Scientist: A tryptophan in a loop stands out at this site on the target, a RING-type domain-containing protein from infectious spleen and kidney necrosis virus.

The target sequence is: MDCPVCLVAMSDPYVLNCGHSVCKACCGKLGPTCCVCRTVITSRATNYALRTMLESCAPHDHIMCGQHAMPNYYTCVTCGDVPVCLMCTLQQHWSHQVVKA

The starting antibody Fv is: VH: QVQLVQSGAEVKKPGASVKVSCRASGYTFDESLISWVRQAPGQGLEWMGWILPVFRMPDYSQKLQGRVTMTTDTSTNTVYMELRTLQSDDTAVYYCARTNLITSPDDDNFGMDVWGQGTTVTVSS VL: DVVMTQSPLSLPVTLGQPASISCRSSQSLLDSNGNNYLNWFQQGPGQSPRRLIYKASNRASGVPDRFSGSGSGTDFTLKISRVEAEDVGVYYCMQDLQPSTTFGGGTKVEIK

Modelled complex:
């Protein structure tokens, strides 16, 4: 997974409130908006799910969410058992029945 | 058992700030939102916003945008709501509530299912 | 924002008799999956709100079966089949179709 700022594989990913991830070092170089979608940045946090996956030497048995660079640990029952990540749950499956996969 | 325990009552002057804490226990802090709702005396419930504590990601009501900040301390499973530039019409009871994002297969139980005890904030000269 | 309108504002009731509270939304709360994103809360005197009903008709855990919710789209009803003294307080509807949730103005239930 490449950082959209430095274009190198992420080693310490941060997720922004819009759901896009950047490297921790690049996070300090951002302006007031996300460089991918231009949403105003109001929060930043370590992307623990992606960090854990990047640190694992073992194959991961979960499909990664292409939009958020997070594992699809959950299933949206409301949408017909669609695999989703936590950020998808928040942004696209609000109020849906979402369960652990 | 799921609990939200809030900090005690506050008396403030106009122009000051207040910071209310909400400590969570008995559930997976990583996968739930904490919502903040206030109630002025004799009035209804007003949603202020929520925070996803694991990512420190808030979303605020448009009315309060610019005056409210929600933060988290993951080491103590605590969220904070700070309201700045207080005026007398900010006098209210402030509640935190858990929004249960991830439900069980047997119970489609999304939403504000557990509430804190409330924190009275009085703004007076 | 979705505007939630409750009626009546005040509802004096007789113990043991039924009670009914209406909630109307400014837009449909029904999604394509058949769910209505409408909640009912009860707030007793001096207490925190307690959720009674979620997704229009589902009772929350620990809520007595005398409480029922119905309705779809823009019009919703909370019914209490036999009012008990502990049912006094203010009842609120809330939509959670959108993350920016909104509450109705409340209905105060009192024993007359």
């Amino acid at each position: 997974m490449d950082c959209p700022v430095c274009l190198v594989a992420m080693s310490d990913p941060y997720v922004l409130n819009c759901g896009h991830s950047v490297c921790k070092a690049c996070c300090g170089k951002l302006g007031p908006t996300c460089c991918v979608c231009r949403t105003v940045i109001t929060s930043r946090a370590t992307n623990y799910a992606l960090r854990t996956m990047l640190e694992s030497c073992a194959p991961h048995d979960h499909i990664m969410c292409g939009q958020h660079a997070m594992p699809n640990y959950y299933t949206c029952v409301t949408c017909g058992d669609v695999p989703v990540c936590l950020m998808c749950t928040l942004q696209q499956h609000w109020s849906h029945q979402v369960v652990k996969a | 058992q799921v609990q939200l325990v809030q900090s005690g009552a506050e008396v403030k002057k106009p122009g000051a700030s207040v910071k209310v804490s909400c400590r969570a226990s008995g559930y997976t802090f990583d996968e739930s939102l904490i919502s903040w709702v206030r109630q002025a005396p004799g009035q209804g419930l007003e949603w202020m916003g929520w925070i996803l504590p694991v990512f420190r990601m808030p979303d605020y009501s448009q009315k309060l945008q610019g005056r409210v900040t929600m933060t988290t301390d993951t080491s103590t499973n605590t969220v904070y709501m700070e309201l700045r530039t207080l005026q007398s019409d900010d006098t209210a009871v402030y509640y935190c509530a858990r929004t249960n994002l991830i439900t069980s297969p047997d119970d489609d139980n999304f939403g504000m299912d557990v509430w804190g005890q409330g924190t009275t904030v009085t703004v007076s000269s | 924002d979705v505007v939630m309108t409750q009626s009546p504002l005040s509802l004096p009731v007789t113990l043991g008799q039924p009670a009914s509270i209406s909630c109307r939304s400014s837009q449909s709360l029904l999604d394509s999956n058949g769910n209505n994103y409408l909640n009912w809360f009860q707030q007793g005197p001096g207490q925190s709100p307690r959720r009674l009903i979620y997704k229009a008709s589902n009772r929350a855990s620990g809520v007595p079966d005398r409480f029922s919710g119905s309705g779809s789209g823009t019009d919703f009803t909370l019914k209490i089949s036999r009012v008990e003294a502990e049912d006094v307080g203010v009842y609120y509807c809330m939509q959670d179709l959108q993350p920016s949730t909104t509450f109705g103005g409340g209905t105060k239930v009192e024993i007359k």

Colleague: That is target W94, surrounded by VH L33, W50, L101 and F110 and VL P99. Numbering is sequential along each chain. Structures and binding changes alike are computed, not measured.

Scientist: With the starting design as the reference, does VH E31→D + VL P99→K tighten or loosen the modelled complex?

Colleague: Neither, so the reference stays. In CDR-H1, the shorter aspartate keeps the hydrogen bond to target Y74 and meets L86, but loses the salt bridge to K100. In CDR-L3, lysine retains proline's contact with target W94 and hydrogen-bonds to the L90 backbone. Gain and loss may cancel.

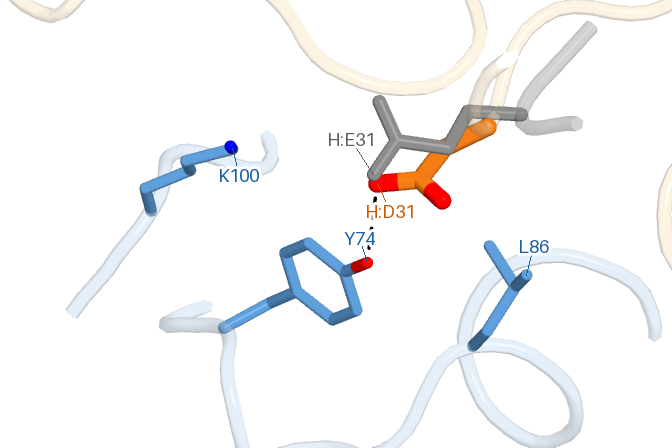
VH E31→D near target Y74, L86 and K100, with the old side chain gray, the new orange and the target blue. Here and below, any dashes link polar atoms that lie close in one sampled model; the description keeps to bonds found in a majority of the models.

Scientist: What is predicted for VL D96→G + Q98→W?

Colleague: Decline, a large one. Both original residues make backbone hydrogen bonds with target W94, and D96 also with S95. The variant has no reliable placement. Flexible glycine or bulky tryptophan could disturb CDR-L3.

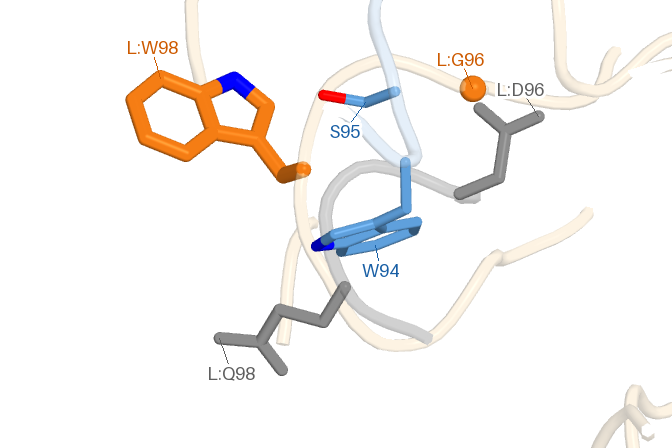
VL D96→G + Q98→W near target W94 and S95.

Scientist: Would VH V54→Y be expected to mature affinity?

Colleague: No, predicted affinity stays about flat. This CDR-H2 valine only grazes target L86, while tyrosine rests against M70 and L86. However, VL D96 loses its bond to target S95. The reference stands.

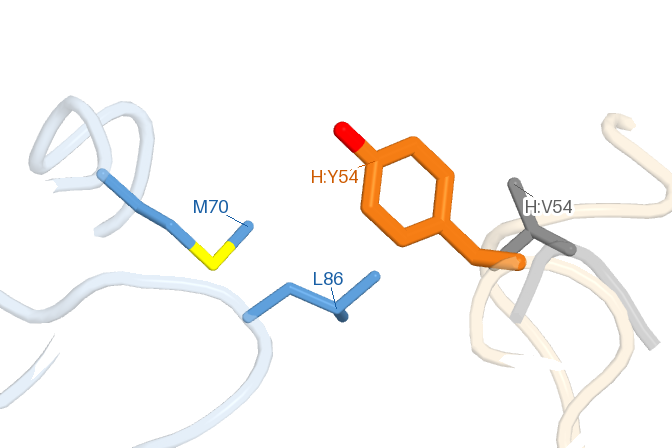
VH V54→Y near target M70 and L86.

Scientist: Is VH T103→F + P105→L a stronger or weaker binder in the model?

Colleague: Weaker. In CDR-H3, T103 pairs backbone to backbone with target V98, while P105 bonds to Q97 and touches V99. The variant's position is uncertain. Extra bulk or the loss of proline's rigidity might spoil that pairing.

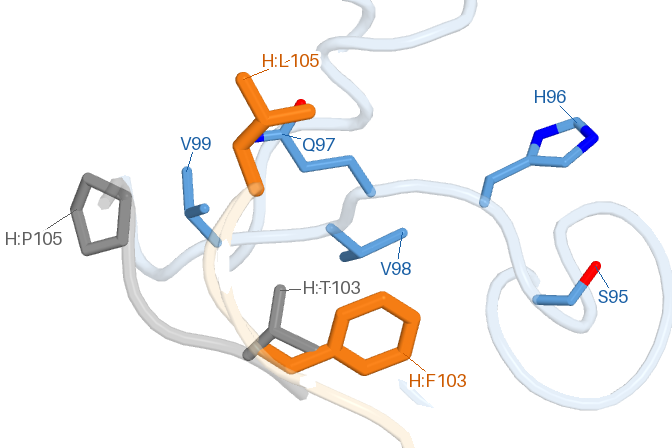
VH T103→F + P105→L beside target S95 through V99.

Scientist: Does VL D96→L + L97→I tighten or loosen the modelled complex?

Colleague: It loosens it greatly, leaving no dependable pose. L97 only brushes target W94 and S95, where D96 makes hydrogen bonds. Both variants replacing D96 fare badly, which suggests it matters, though neither isolates it.

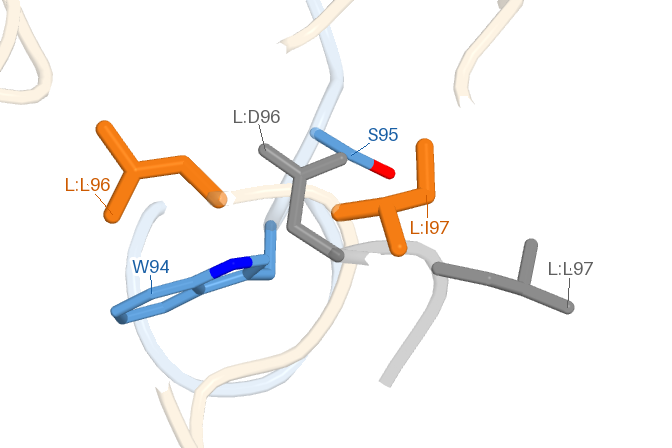
VL D96→L + L97→I near target W94 and S95.

Scientist: A verdict on the prediction on VH T103→I?

Colleague: Decline. Isoleucine keeps threonine's branching but is larger and lacks the hydroxyl. No clear pose emerges, so crowding of the backbone pairing with target V98 is only an inference.

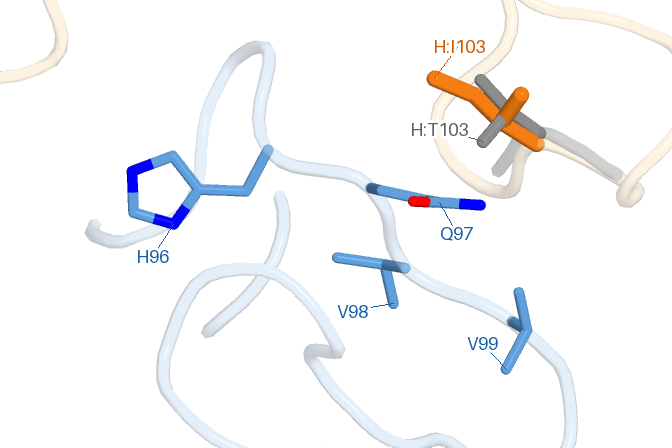
VH T103→I beside target H96 through V99.

Scientist: Is VH F55→H predicted to mature affinity?

Colleague: No, it erodes it. The CDR-H2 phenylalanine lies against target M70, L86 and M87, and histidine keeps only M70. A smaller, polar ring probably suits this greasy patch poorly.

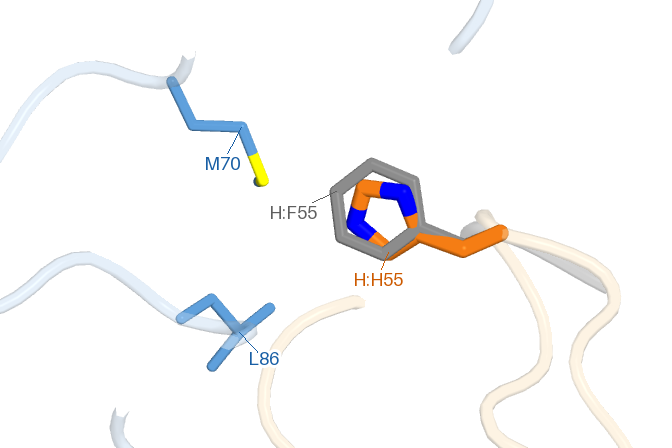
VH F55→H near target M70 and L86, with the old binder laid onto the new pose.

Scientist: Stronger or weaker with VL P99→I?

Colleague: Much weaker, in the prediction. Proline sits against target W94, and the isoleucine variant cannot be placed reliably. Lysine was tolerated here alongside another edit, so branching near the backbone may be the trouble, more than losing proline.

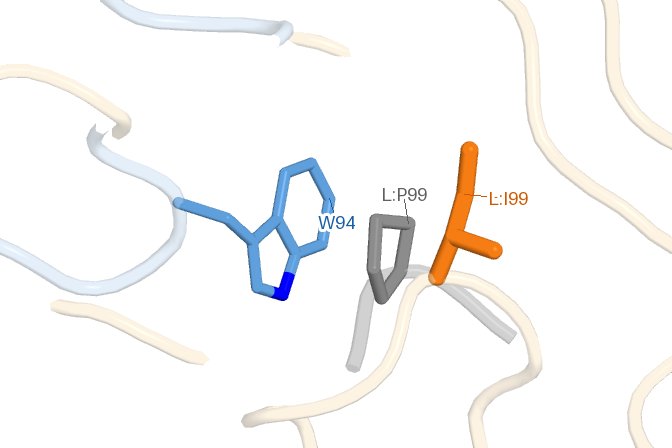
VL P99→I near target W94, with the variant laid onto the earlier design's pose.

Scientist: Does VH F110→Q tighten or loosen the modelled complex?

Colleague: It loosens it. This CDR-H3 ring covers target W94 and S95. Glutamine hydrogen-bonds to the S95 and H96 backbones but leaves W94, and VL Q98 loses its bond to that tryptophan too. The new polar bonds apparently cannot replace aromatic packing.

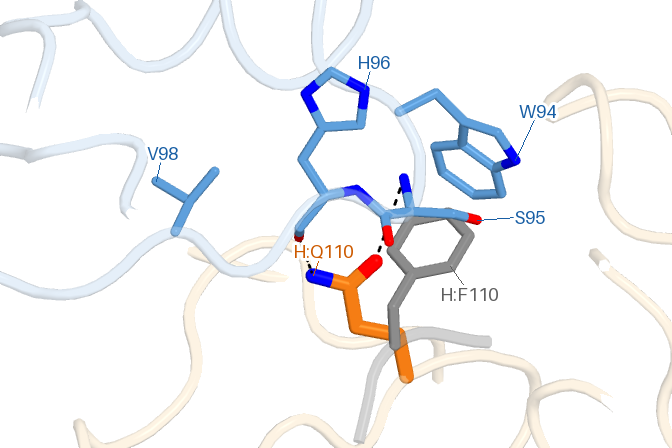
VH F110→Q near target W94, S95, H96 and V98.

Scientist: The prediction for VH I102→F + D108→T?

Colleague: Decline, and steep. Within CDR-H3, I102 nestles among target Y74, V98 and V99, while D108 meets Q97. The variant has no trustworthy pose. Phenylalanine may overfill that niche, but either edit could be responsible.

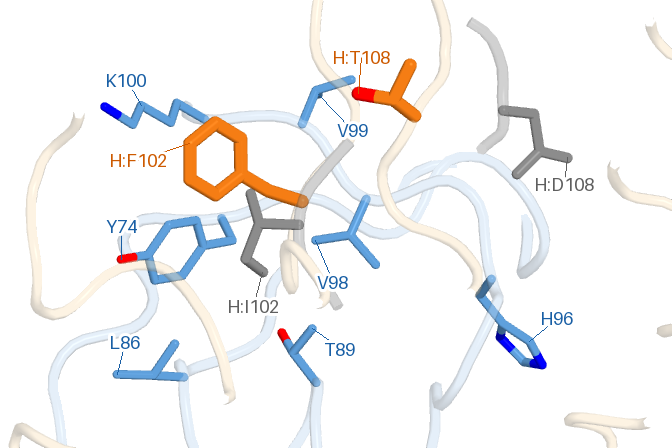
VH I102→F + D108→T near target residues including Y74, V98 and V99.

Scientist: Would VH P58→N + VL N33→F mature affinity in the model?

Colleague: No, it erodes it. VH position 58 makes no lasting target contact either way. In CDR-L1, phenylalanine extends asparagine's contact with target T78 to C79. Elsewhere some contacts form, while VH L33 leaves target L90 and VH S104 loses its bond to Q97. These shifts don't clearly explain the result.

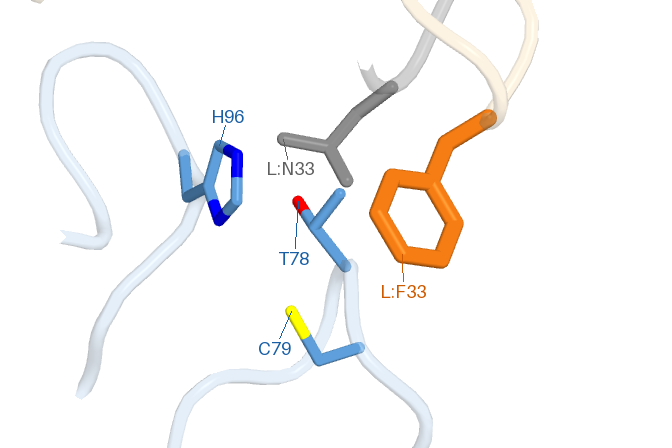
VL N33→F near target T78, C79 and H96.

Scientist: Is VH L101→H + F110→N expected to bind more strongly or weakly?

Colleague: Far more weakly, with no settled pose. Both original CDR-H3 side chains lean on target W94. Polar replacements plausibly strip away its hydrophobic cover.

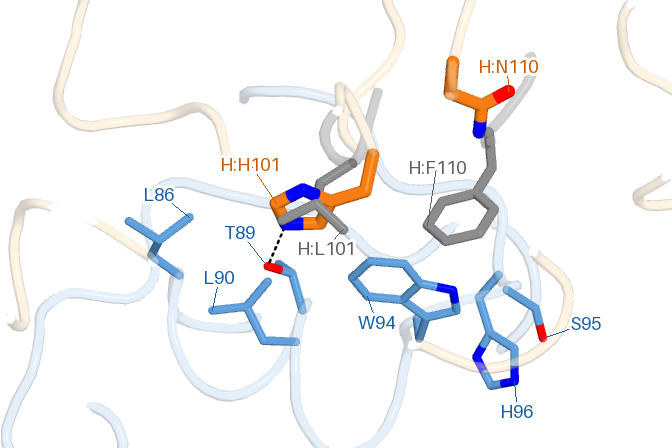
VH L101→H + F110→N near target residues including L90, W94 and S95.

Scientist: Does VH T103→V + VL P99→K tighten or loosen the modelled complex?

Colleague: It tightens it, and this becomes the reference. Valine keeps the backbone pairing with target V98 and adds contact with Q97. Being threonine's size, it may fit where isoleucine does not. Lysine again touches target W94 and bonds to the L90 backbone. VH L101 gains target L86 and L90, although VH S104 loses its Q97 bond. Neither edit appears alone, so the credit belongs to the pair.

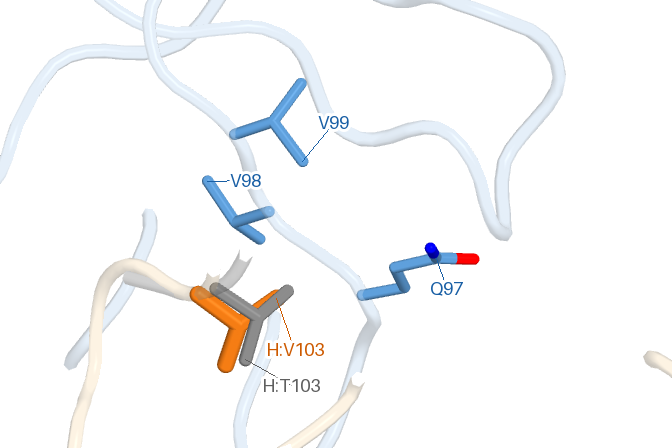
VH T103→V beside target Q97, V98 and V99.

Scientist: A verdict on the predicted effect of VH L33→H + I102→T on this reference?

Colleague: Decline, a severe one. L33 in CDR-H1 touches target W94, and I102 sits among Y74, L86, V98 and V99. The variant's placement is unclear, but both edits put polar groups at hydrophobic contacts, a likely cost.

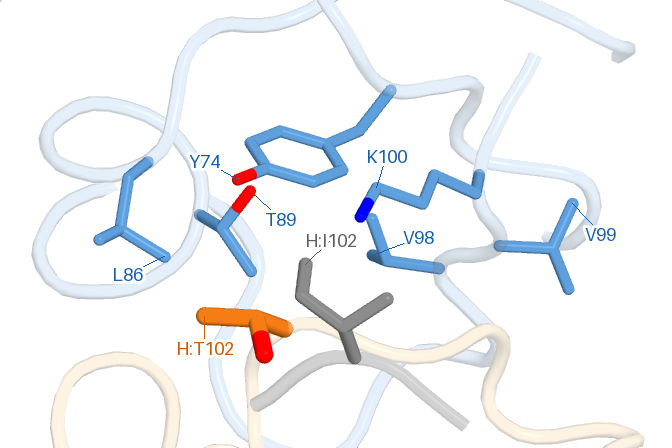
VH I102→T near target residues including Y74, L86, V98 and V99, with the variant laid onto the earlier design's pose.

Scientist: Is VH R56→D predicted to mature affinity?

Colleague: Yes, and it joins the reference. The CDR-H2 arginine skims target S43 and R44, while aspartate skims only S43. Contacts explain little here, but removing a positive charge near R44 may relieve repulsion.

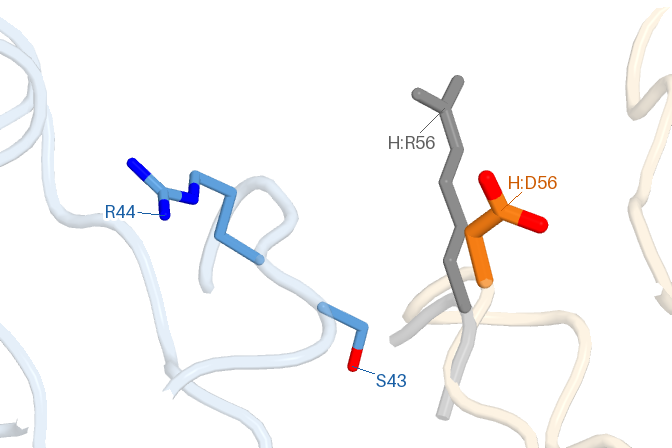
VH R56→D near target S43 and R44.

Scientist: Stronger or weaker with VH S104→K?

Colleague: Much weaker, by the prediction. This CDR-H3 serine lightly touches target Q97 and V99, and lysine only V99. Farther off, VH F55, M57 and L101 lose contact with target A45, N17 and L86, respectively. The long, charged side chain may shift the whole fit, though local contacts don't show why.

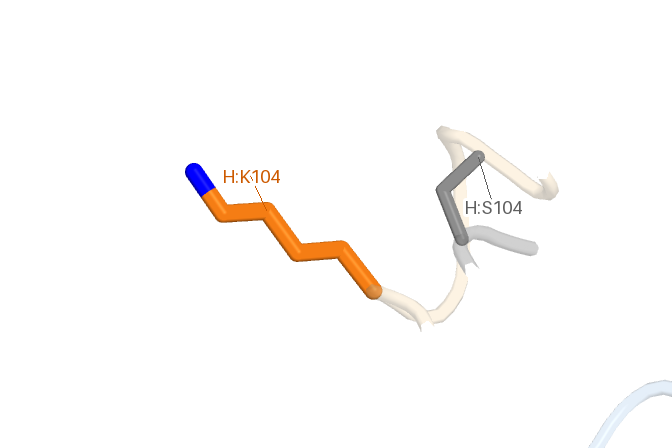
VH S104→K, with no target residue close enough to be drawn.

Scientist: Which design comes out best overall?

Colleague: The one carrying VH R56→D + T103→V + VL P99→K. Its predicted binding is far better than the starting design's, with moderate confidence in the interface.

Its sequence is: VH: QVQLVQSGAEVKKPGASVKVSCRASGYTFDESLISWVRQAPGQGLEWMGWILPVFDMPDYSQKLQGRVTMTTDTSTNTVYMELRTLQSDDTAVYYCARTNLIVSPDDDNFGMDVWGQGTTVTVSS VL: DVVMTQSPLSLPVTLGQPASISCRSSQSLLDSNGNNYLNWFQQGPGQSPRRLIYKASNRASGVPDRFSGSGSGTDFTLKISRVEAEDVGVYYCMQDLQKSTTFGGGTKVEIK

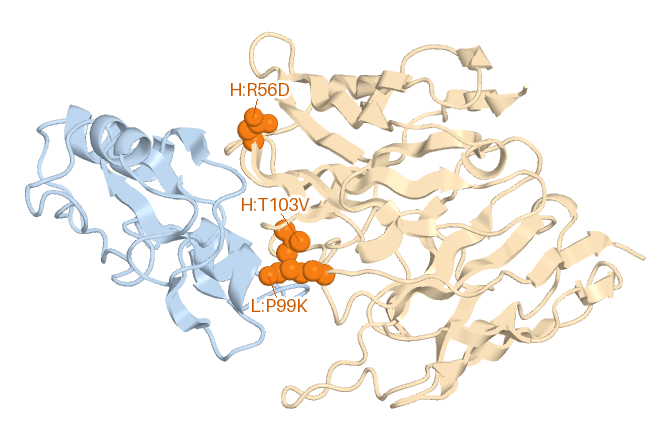
The final complex, with the target pale blue, the binder pale orange and side chains that differ from the start as orange spheres.

Scientist: So what does this target want from a binder?

Colleague: The predictions favor hydrophobic cover around target W94 and L90, from VH L33, W50, L101 and F110, with VL D96 and Q98 preserving the backbone hydrogen bonds. They favor phenylalanine at VH 55 against target M70 and M87, and isoleucine at VH 102 beside Y74 and V98. Compact valine at VH 103 does well together with lysine at VL 99, and aspartate beats arginine at VH 56, near target R44.

They disfavor polar replacements at the hydrophobic contacts, larger side chains at VH 103, lysine at VH 104 and isoleucine at VL 99. Extra contacts alone do not assure better predicted binding.